# Nanobody designs against a GNAT-family acetyltransferase

The target was a GNAT-family acetyltransferase from the Terrabacteria group.

Target sequence: MKLEMREDRAVLIDDEKVVAYCSFVEEKDVWMIEHTVVDEAYQGQGLAKKVFLKVVQEARKQGKKIVPICSYAIHQFEKDESLKDVLKG

Starting nanobody, numbered sequentially along the chain: QVQLVESGGGLVQAGGSLRLSCAASGYTGLFAWSGWYRQAPGKERELVAGITISGSLIYYADSVKGRFTISRDNAKNTVYLQMNSLKPEDTAVYYCAAHAGGSVNPFYWGQGTQVTVSS

Folding the sequences together gives this model.
């Protein structure tokens, strides 16, 4: 599978198909993570975490802060204190 | 048919206070995230405040920190925005928004309520 960044999301691609993505909307210096989606056939393989962490990595690189809106992103920020550096608070 | 209905807007003098409410109907669960956006004439809509279902993560825009407070009452399925020390630049239509959770659930939006702050 190929992991790549697009303008508004991180995507995982398997055989030309996007099988997972984490999407955000940018407002000034803030990325609002609105969706984290995994294709039903690919669930249970940690793909949501891969696309989510790719967005986190890119936010750090670009000096952006994150507002977690979707339930997956909220859960990750609630349980993982190492993400506090990118949390817009 | 999920509906979000804002109330509490109006005209207030600078330095005054207003409390906005956003009541949800047609949804039997609780929203994973709820927020208040605002849009002034000729400007883009901006996120003002957001709160998670547990209240564990709360967001405020820098322009309202210390003056606005978001809260929720899960028993009433209602989200509040307490707006204190209001300024003319807070004048906008305020929109309630909610995200139901899950991977494909849509955002829901209220119709908006006007807040006008006179000097």
């Amino acid at each position: 599978m190929k992991l790549e960044m697009r303008e508004d999301r991180a995507v995982l691609i398997d055989d030309e198909k996007v099988v997972a993505y984490c999407s955000f909307v940018e407002e000034k210096d803030v990325w609002m993570i609105e969706h984290t989606v995994v294709d039903e056939a690919y669930q249970g393989q940690g793909l949501a975490k891969k696309v989510f962490l790719k967005v986190v990595q890119e936010a750090r690189k670009q000096g952006k802060k994150i507002v977690p809106i979707c339930s997956y992103a909220i859960h990750q920020f609630e349980k993982d204190e190492s993400l506090k550096d990118v949390l817009k608070g | 048919q999920v509906q979000l209905v804002e109330s509490g807007g109006g005209l207030v003098q600078a330095g005054g206070s207003l409390r906005l409410s956003c009541a949800a109907s047609g949804y039997t669960g609780l929203f994973a995230w709820s927020g208040w956006y605002r849009q002034a004439p000729g400007k883009e809509r901006e996120l003002v405040a957001g709160i998670t279902i547990s209240g564990s993560l709360i967001y405020y825009a820098d322009s309202v920190k210390g003056r606005f407070t978001i809260s929720r009452d899960n028993a009433k399925n209602t989200v509040y925005l307490q707006m204190n020390s209001l300024k003319p630049e807070d004048t906008a239509v305020y929109y309630c928004a909610a995200h139901a959770g899950g991977s494909v659930n849509p955002f829901y939006w209220g119709q908006g309520t006007q807040v006008t702050v006179s000097s």

All structures and binding effects reported here were predicted by computation, not measured.

## Design 1

The predicted binding call for A32->I/I58->V was essentially no change. In CDR1, I32 kept alanine's contact with target S71 and also reached C70, while V58 in CDR2 only grazed target K88 and G89. Binder W33 lost its packing on target I74, and binder G102 its backbone hydrogen bond to S71, so gains and losses may have cancelled. The starting nanobody remained the incumbent.

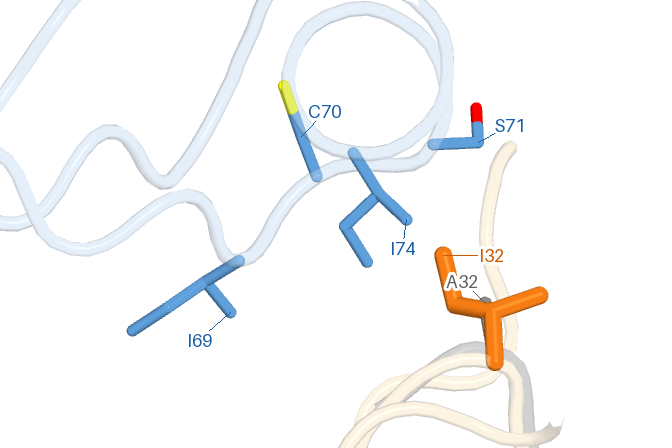
A32->I near target C70 and S71, with the old side chain gray, the new one orange and target residues blue. These views use one predicted model apiece and draw its polar contacts as dashes; the text follows the consensus of the predictions, so the two can differ.

## Design 2

Carrying L57->Y, the binder was predicted to attach about as firmly as the incumbent. This CDR2 leucine had lightly brushed target P68, I74, F77, E78 and L87, a mostly nonpolar patch. Tyrosine packed against P68 and L87 and hydrogen-bonded to the target's K88 backbone. The added contacts brought no clear advantage, and leucine stayed.

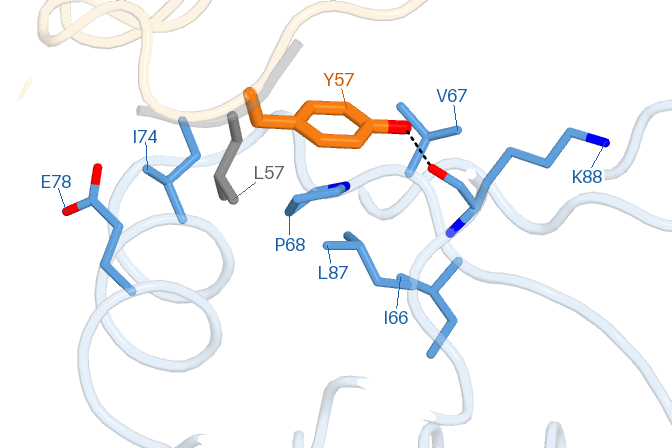
L57->Y among target P68, L87 and K88.

## Design 3

The computed verdict on L57->R was strongly detrimental. Leucine's loose contacts gave way to a complex that could not be modelled reliably. A long, charged side chain probably suited the greasy patch poorly, even with target E78 nearby.

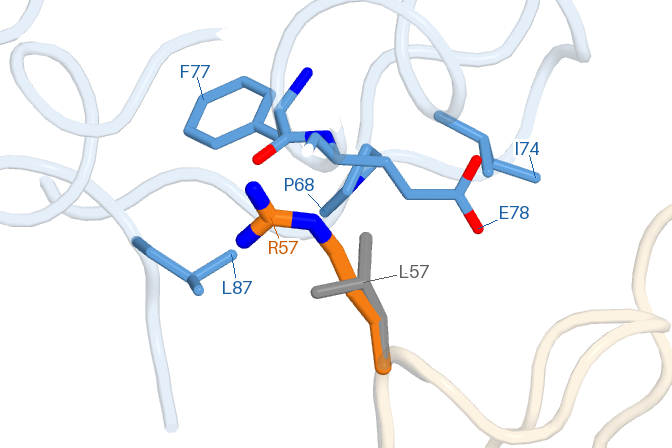
L57->R overlaid on the earlier pose, near target I74, E78 and L87.

## Design 4

Y59->E had a very unfavorable predicted effect on binding. The CDR2 tyrosine had rested against target V67 and K88; with glutamate, no dependable binding mode emerged. Any attraction to the lysine apparently could not replace the ring's packing.

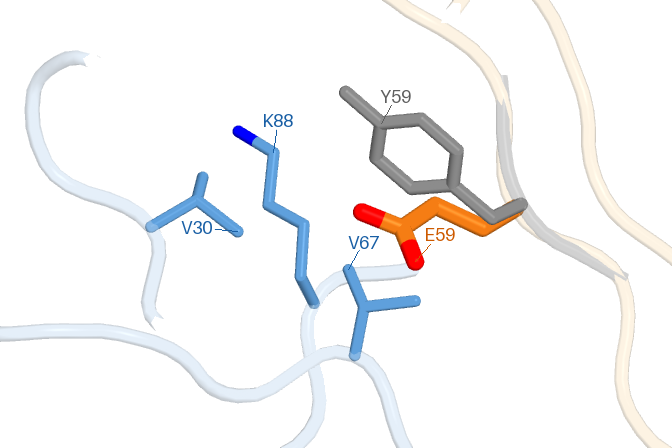
Y59->E overlaid on the earlier pose, near target V67 and K88.

## Design 5

As far as predicted binding went, W33->V was highly detrimental. The CDR1 tryptophan had spanned target I69, in a loop, and I74, in a helix. The valine variant had no convincing placement, suggesting that a small hydrophobic group could not cover both.

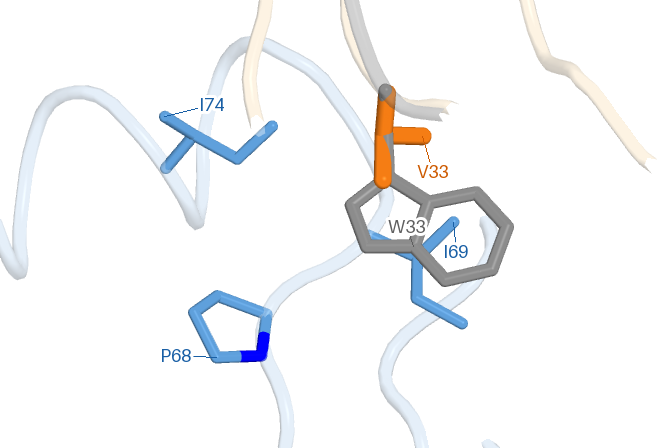
W33->V overlaid on the earlier pose, near target I69 and I74.

## Design 6

Variant Y59->W was modelled as a weaker binder. Tryptophan kept tyrosine's packing on target V67 and K88 and added M32, but binder H99 in CDR3 lost contact with target I69. The larger ring may have shifted the fit elsewhere.

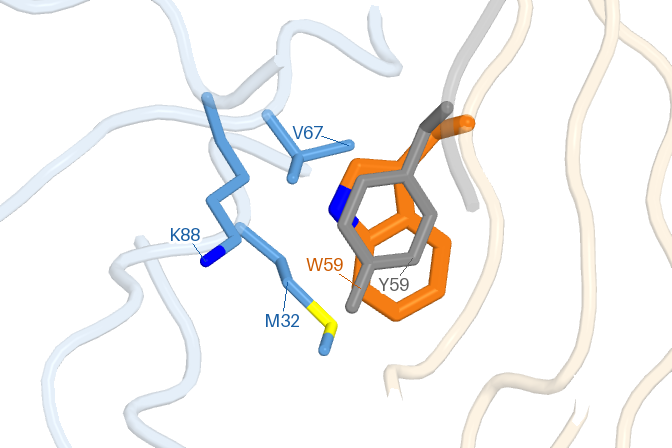
Y59->W against target M32, V67 and K88.

## Design 7

The predicted call for Y59->D/V104->I was a large loss, with no trustworthy pose. Y59 had packed on target V67 and K88, whereas V104 in CDR3 had only skimmed target V37. Design 4 made the acidic replacement the likelier cause, though neither mutation was tested alone.

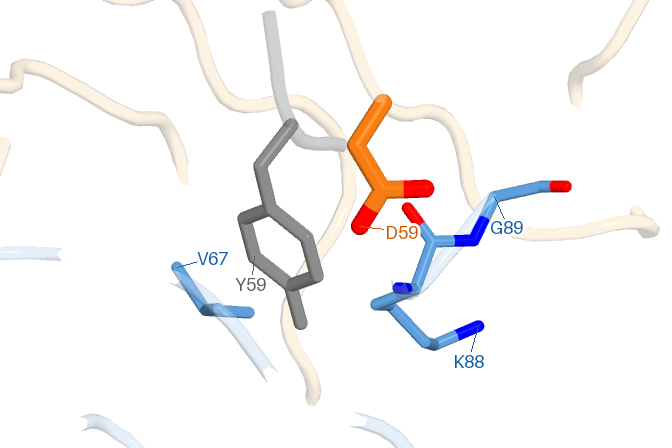
Y59->D near target V67, K88 and G89.

## Design 8

With L57->R/Y59->F, the binder was expected to attach far less firmly, and its position on the target became uncertain. Arginine at the nonpolar patch had done this alone in design 3. Whether phenylalanine could preserve tyrosine's packing on target V67 and K88 therefore remained open.

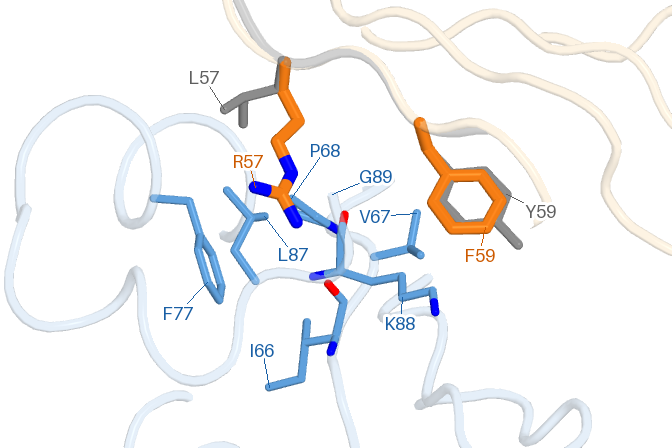
L57->R/Y59->F overlaid on the earlier pose, near target V67, P68, L87 and K88.

## Design 9

For W33->I/Y59->D, the computed verdict was severely detrimental, and no reliable complex formed. The pair removed the aromatic rings that had covered target I69 and I74 on one hand and V67 and K88 on the other. Given designs 4 and 5, either mutation might have sufficed.

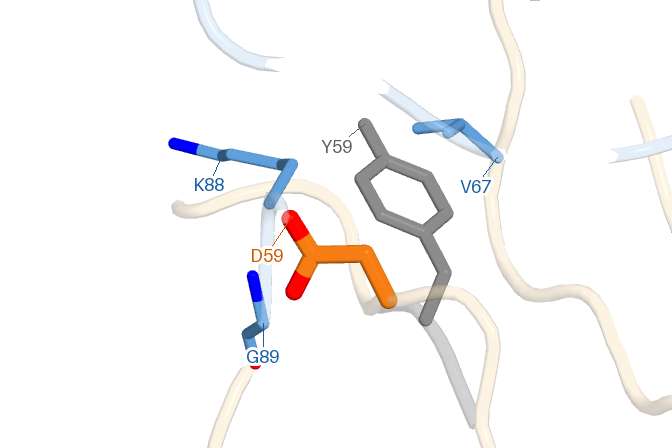
Y59->D overlaid on the earlier pose, near target V67 and K88.

## Design 10

The predicted effect of L57->D was strongly unfavorable, leaving the binding mode unresolved. Aspartate would have put a negative charge where leucine had met nonpolar residues and target E78. With arginine also rejected and tyrosine tolerated, the position appeared to prefer uncharged bulk.

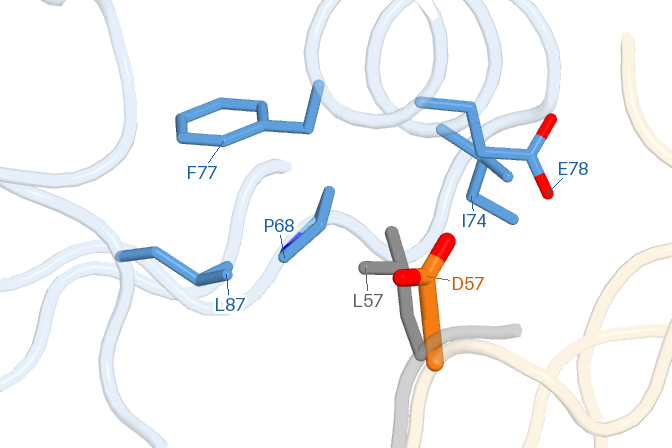
L57->D overlaid on the earlier pose, near target P68, I74 and E78.

## Design 11

In terms of predicted binding, F107->H was beneficial. The CDR3 phenylalanine had packed on target E34 and I69; histidine kept only E34, and binder G102 lost its backbone hydrogen bond to target S71. A polar ring may have been a better neighbor for the acidic strand residue, although the contacts alone did not explain the gain. This design became the incumbent.

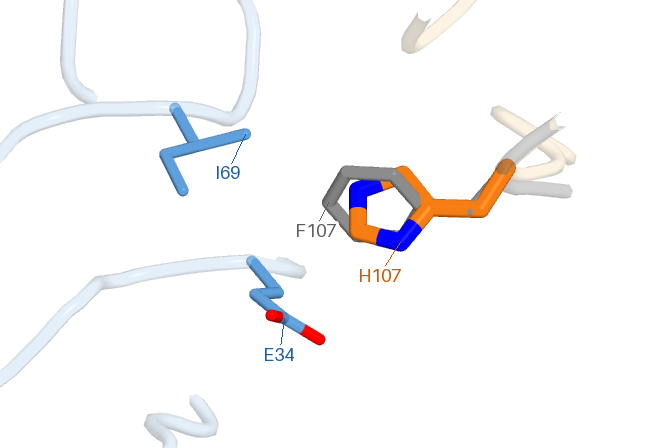
F107->H beside target E34 and I69.

## Design 12

Variant T52->S/H99->V behaved as an improved binder in the prediction. In CDR2, S52 still packed on target I74, while V99 kept target I69 and gave up C70. Binder A32 gained packing on target S71, and binder L57 on I74 and L87, though binder S56 lost packing on E78. Two smaller side chains may have allowed closer seating, but their contributions were not separated. Both joined H107 in the new incumbent.

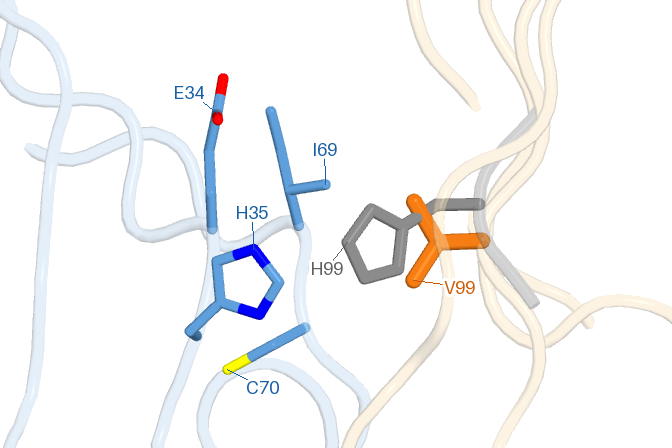
H99->V near target I69 and C70.

## Design 13

The computed call for S52->D/S56->G was a large loss, and the binder could not be placed with confidence. S52 had touched target I74, and S56, also in CDR2, had hydrogen-bonded to target E78. The pair removed that hydroxyl and brought an acid toward the glutamate; either could have been responsible.

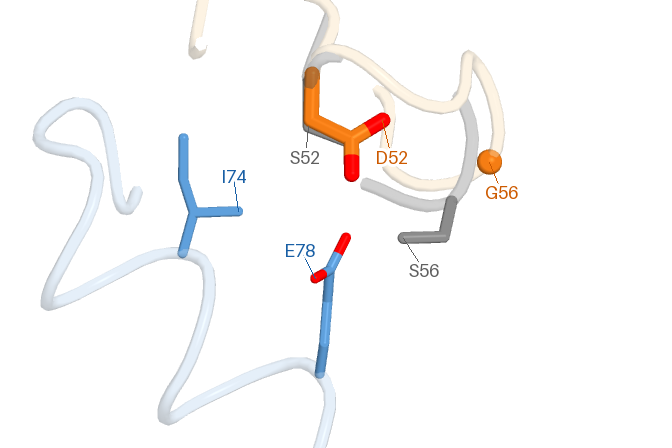
S52->D/S56->G overlaid on the earlier pose, near target I74 and E78.

## Design 14

Carrying L57->V/N105->H, the binder was predicted to hold much less firmly. Leucine had packed on target I74, E78 and L87; valine met only P68 and E78. In CDR3, N105 had packed on target C70 and hydrogen-bonded to both the backbone and side chain of S71, whereas histidine merely grazed H35.

Elsewhere, binder S52 traded packing on target I74 for a hydrogen bond to E78, binder G102 bonded to S71, and binder V104 packed on V37. Hydrogen bonds from binder L47 to target E27 and from binder H107 to target E34 disappeared. Both mutated sites had given up contacts, so neither could be blamed alone.

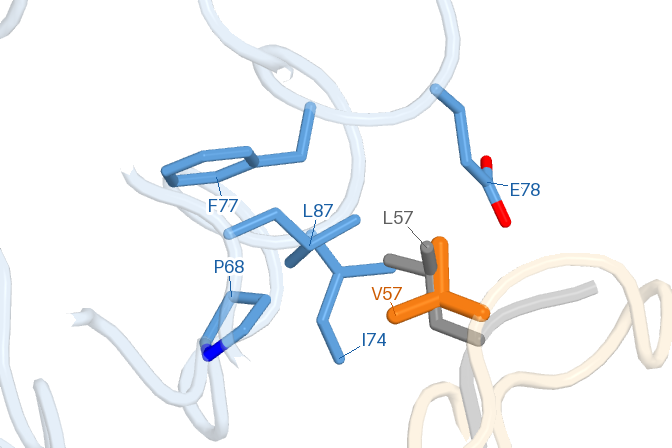
L57->V among target P68, I74, E78 and L87.

## Design 15

The prediction for G102->Y was detrimental. Like glycine, tyrosine made only glancing contact with target S71, and framework residue L47 of the binder lost its backbone hydrogen bond to target E27. The ring added no packing, and CDR3 may have missed glycine's flexibility.

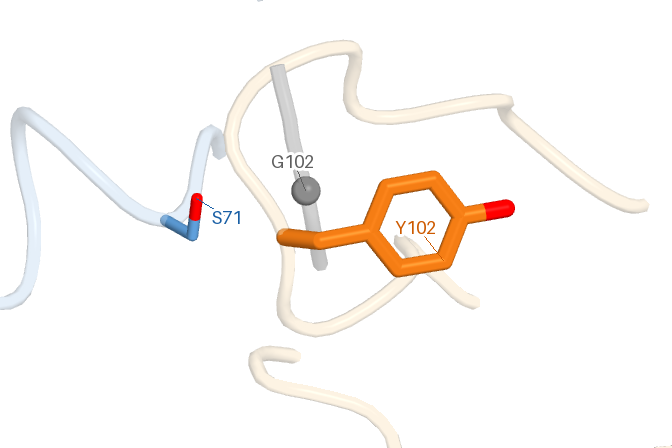
G102->Y near target S71.

## Design 16

S52->W was computed to be very unfavorable for binding, with no credible pose. Serine, and threonine before it, had sat against target I74. There was probably too little room beside that helix for an indole ring.

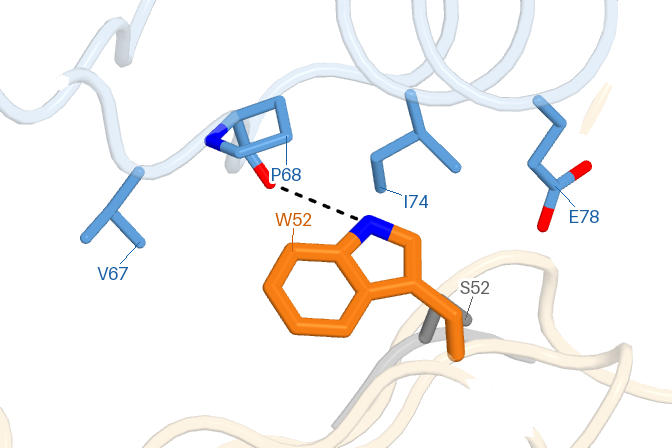
S52->W near target P68, I74 and E78.

## Design 17

For predicted binding, W33->Q was highly detrimental. Tryptophan's packing on target I69 and I74 was replaced by no identifiable binding mode. Since polar glutamine and nonpolar valine had both fared badly, the broad ring itself seemed to matter.

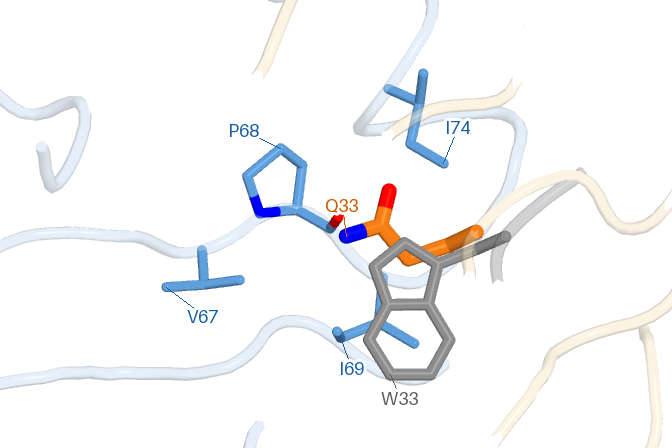
W33->Q near target I69 and I74.

## Design 18

Variant V99->I came out as a compromised binder in the model. Both residues packed on target I69. Binder G102 regained its backbone hydrogen bond to target S71, while binder L47 lost its bond to E27. The extra carbon may have nudged the binder, but the contacts offered no clear explanation.

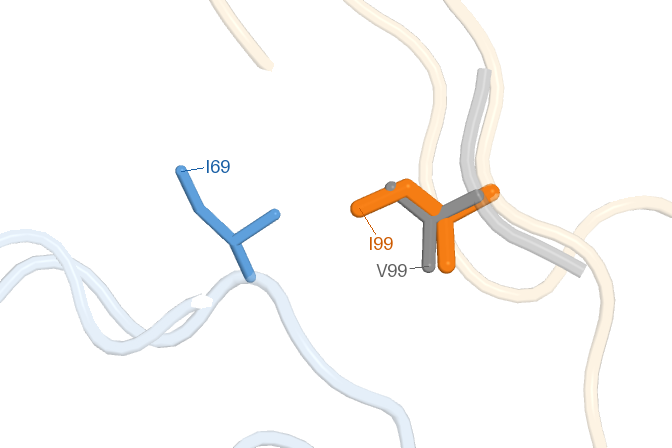
V99->I against target I69.

## Design 19

The predicted binding call for I53->R/N105->E was a gain. Position 53 in CDR2 made no persistent target contact before or after. E105 kept asparagine's packing on target C70 and its hydrogen bonds to the backbone and side chain of S71, and added packing on S71. A carboxylate plausibly accepted those bonds well near the start of a helix, but an indirect effect of R53 could not be excluded. Both mutations were kept.

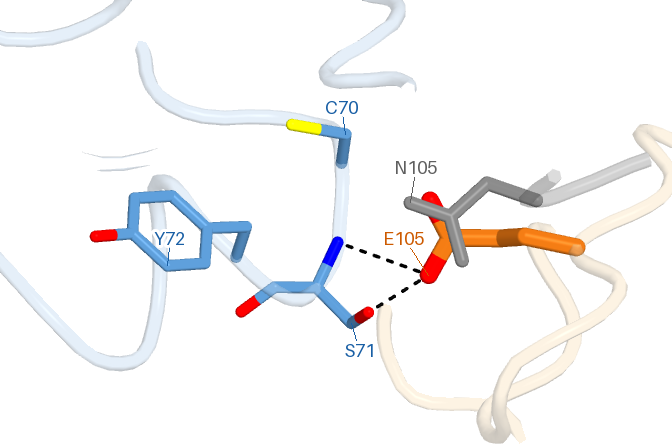
N105->E beside target C70, S71 and Y72.

## What the predictions favored

Design 19 was the best overall. It carried T52->S/I53->R/H99->V/N105->E/F107->H, had a confidently modelled interface, and was predicted to bind far better than the starting nanobody.

Final sequence: QVQLVESGGGLVQAGGSLRLSCAASGYTGLFAWSGWYRQAPGKERELVAGISRSGSLIYYADSVKGRFTISRDNAKNTVYLQMNSLKPEDTAVYYCAAVAGGSVEPHYWGQGTQVTVSS

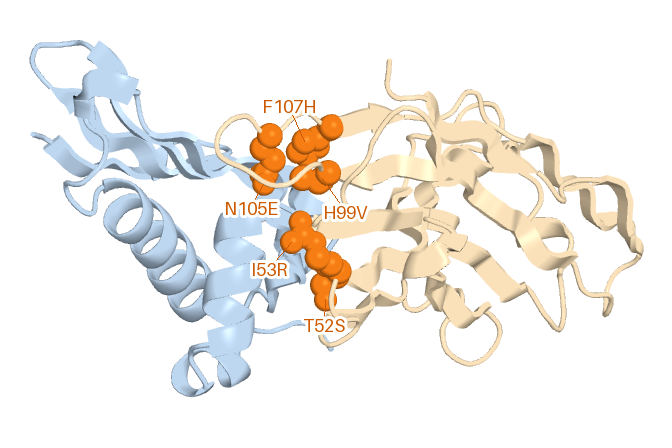
The final complex, with the target pale blue, the binder pale orange and the mutated side chains as orange spheres.

The predictions favored a hydrophobic core with binder W33 across target I69 and I74, binder Y59 on target V67 and K88, and a sizeable uncharged residue such as leucine at binder position 57. Small residues suited binder position 52, and valine was preferred to isoleucine at 99.

Polar contacts surrounded that core. Binder S54 and S56 hydrogen-bonded to target E78, binder E105 to target S71, and binder H107 to the backbone of target E34. From the binder's framework, D62 formed a salt bridge with target K88 and L47 packed on target M32. Binder E46 lay near the like-charged target E27, a possible liability that went untested.

On the binder, the predictions argued against shrinking W33, placing a charge at 57, making 59 acidic or bulkier, and putting large rings at 52 or 102. They favored preserving the two aromatic anchors while refining the smaller residues and polar contacts around them.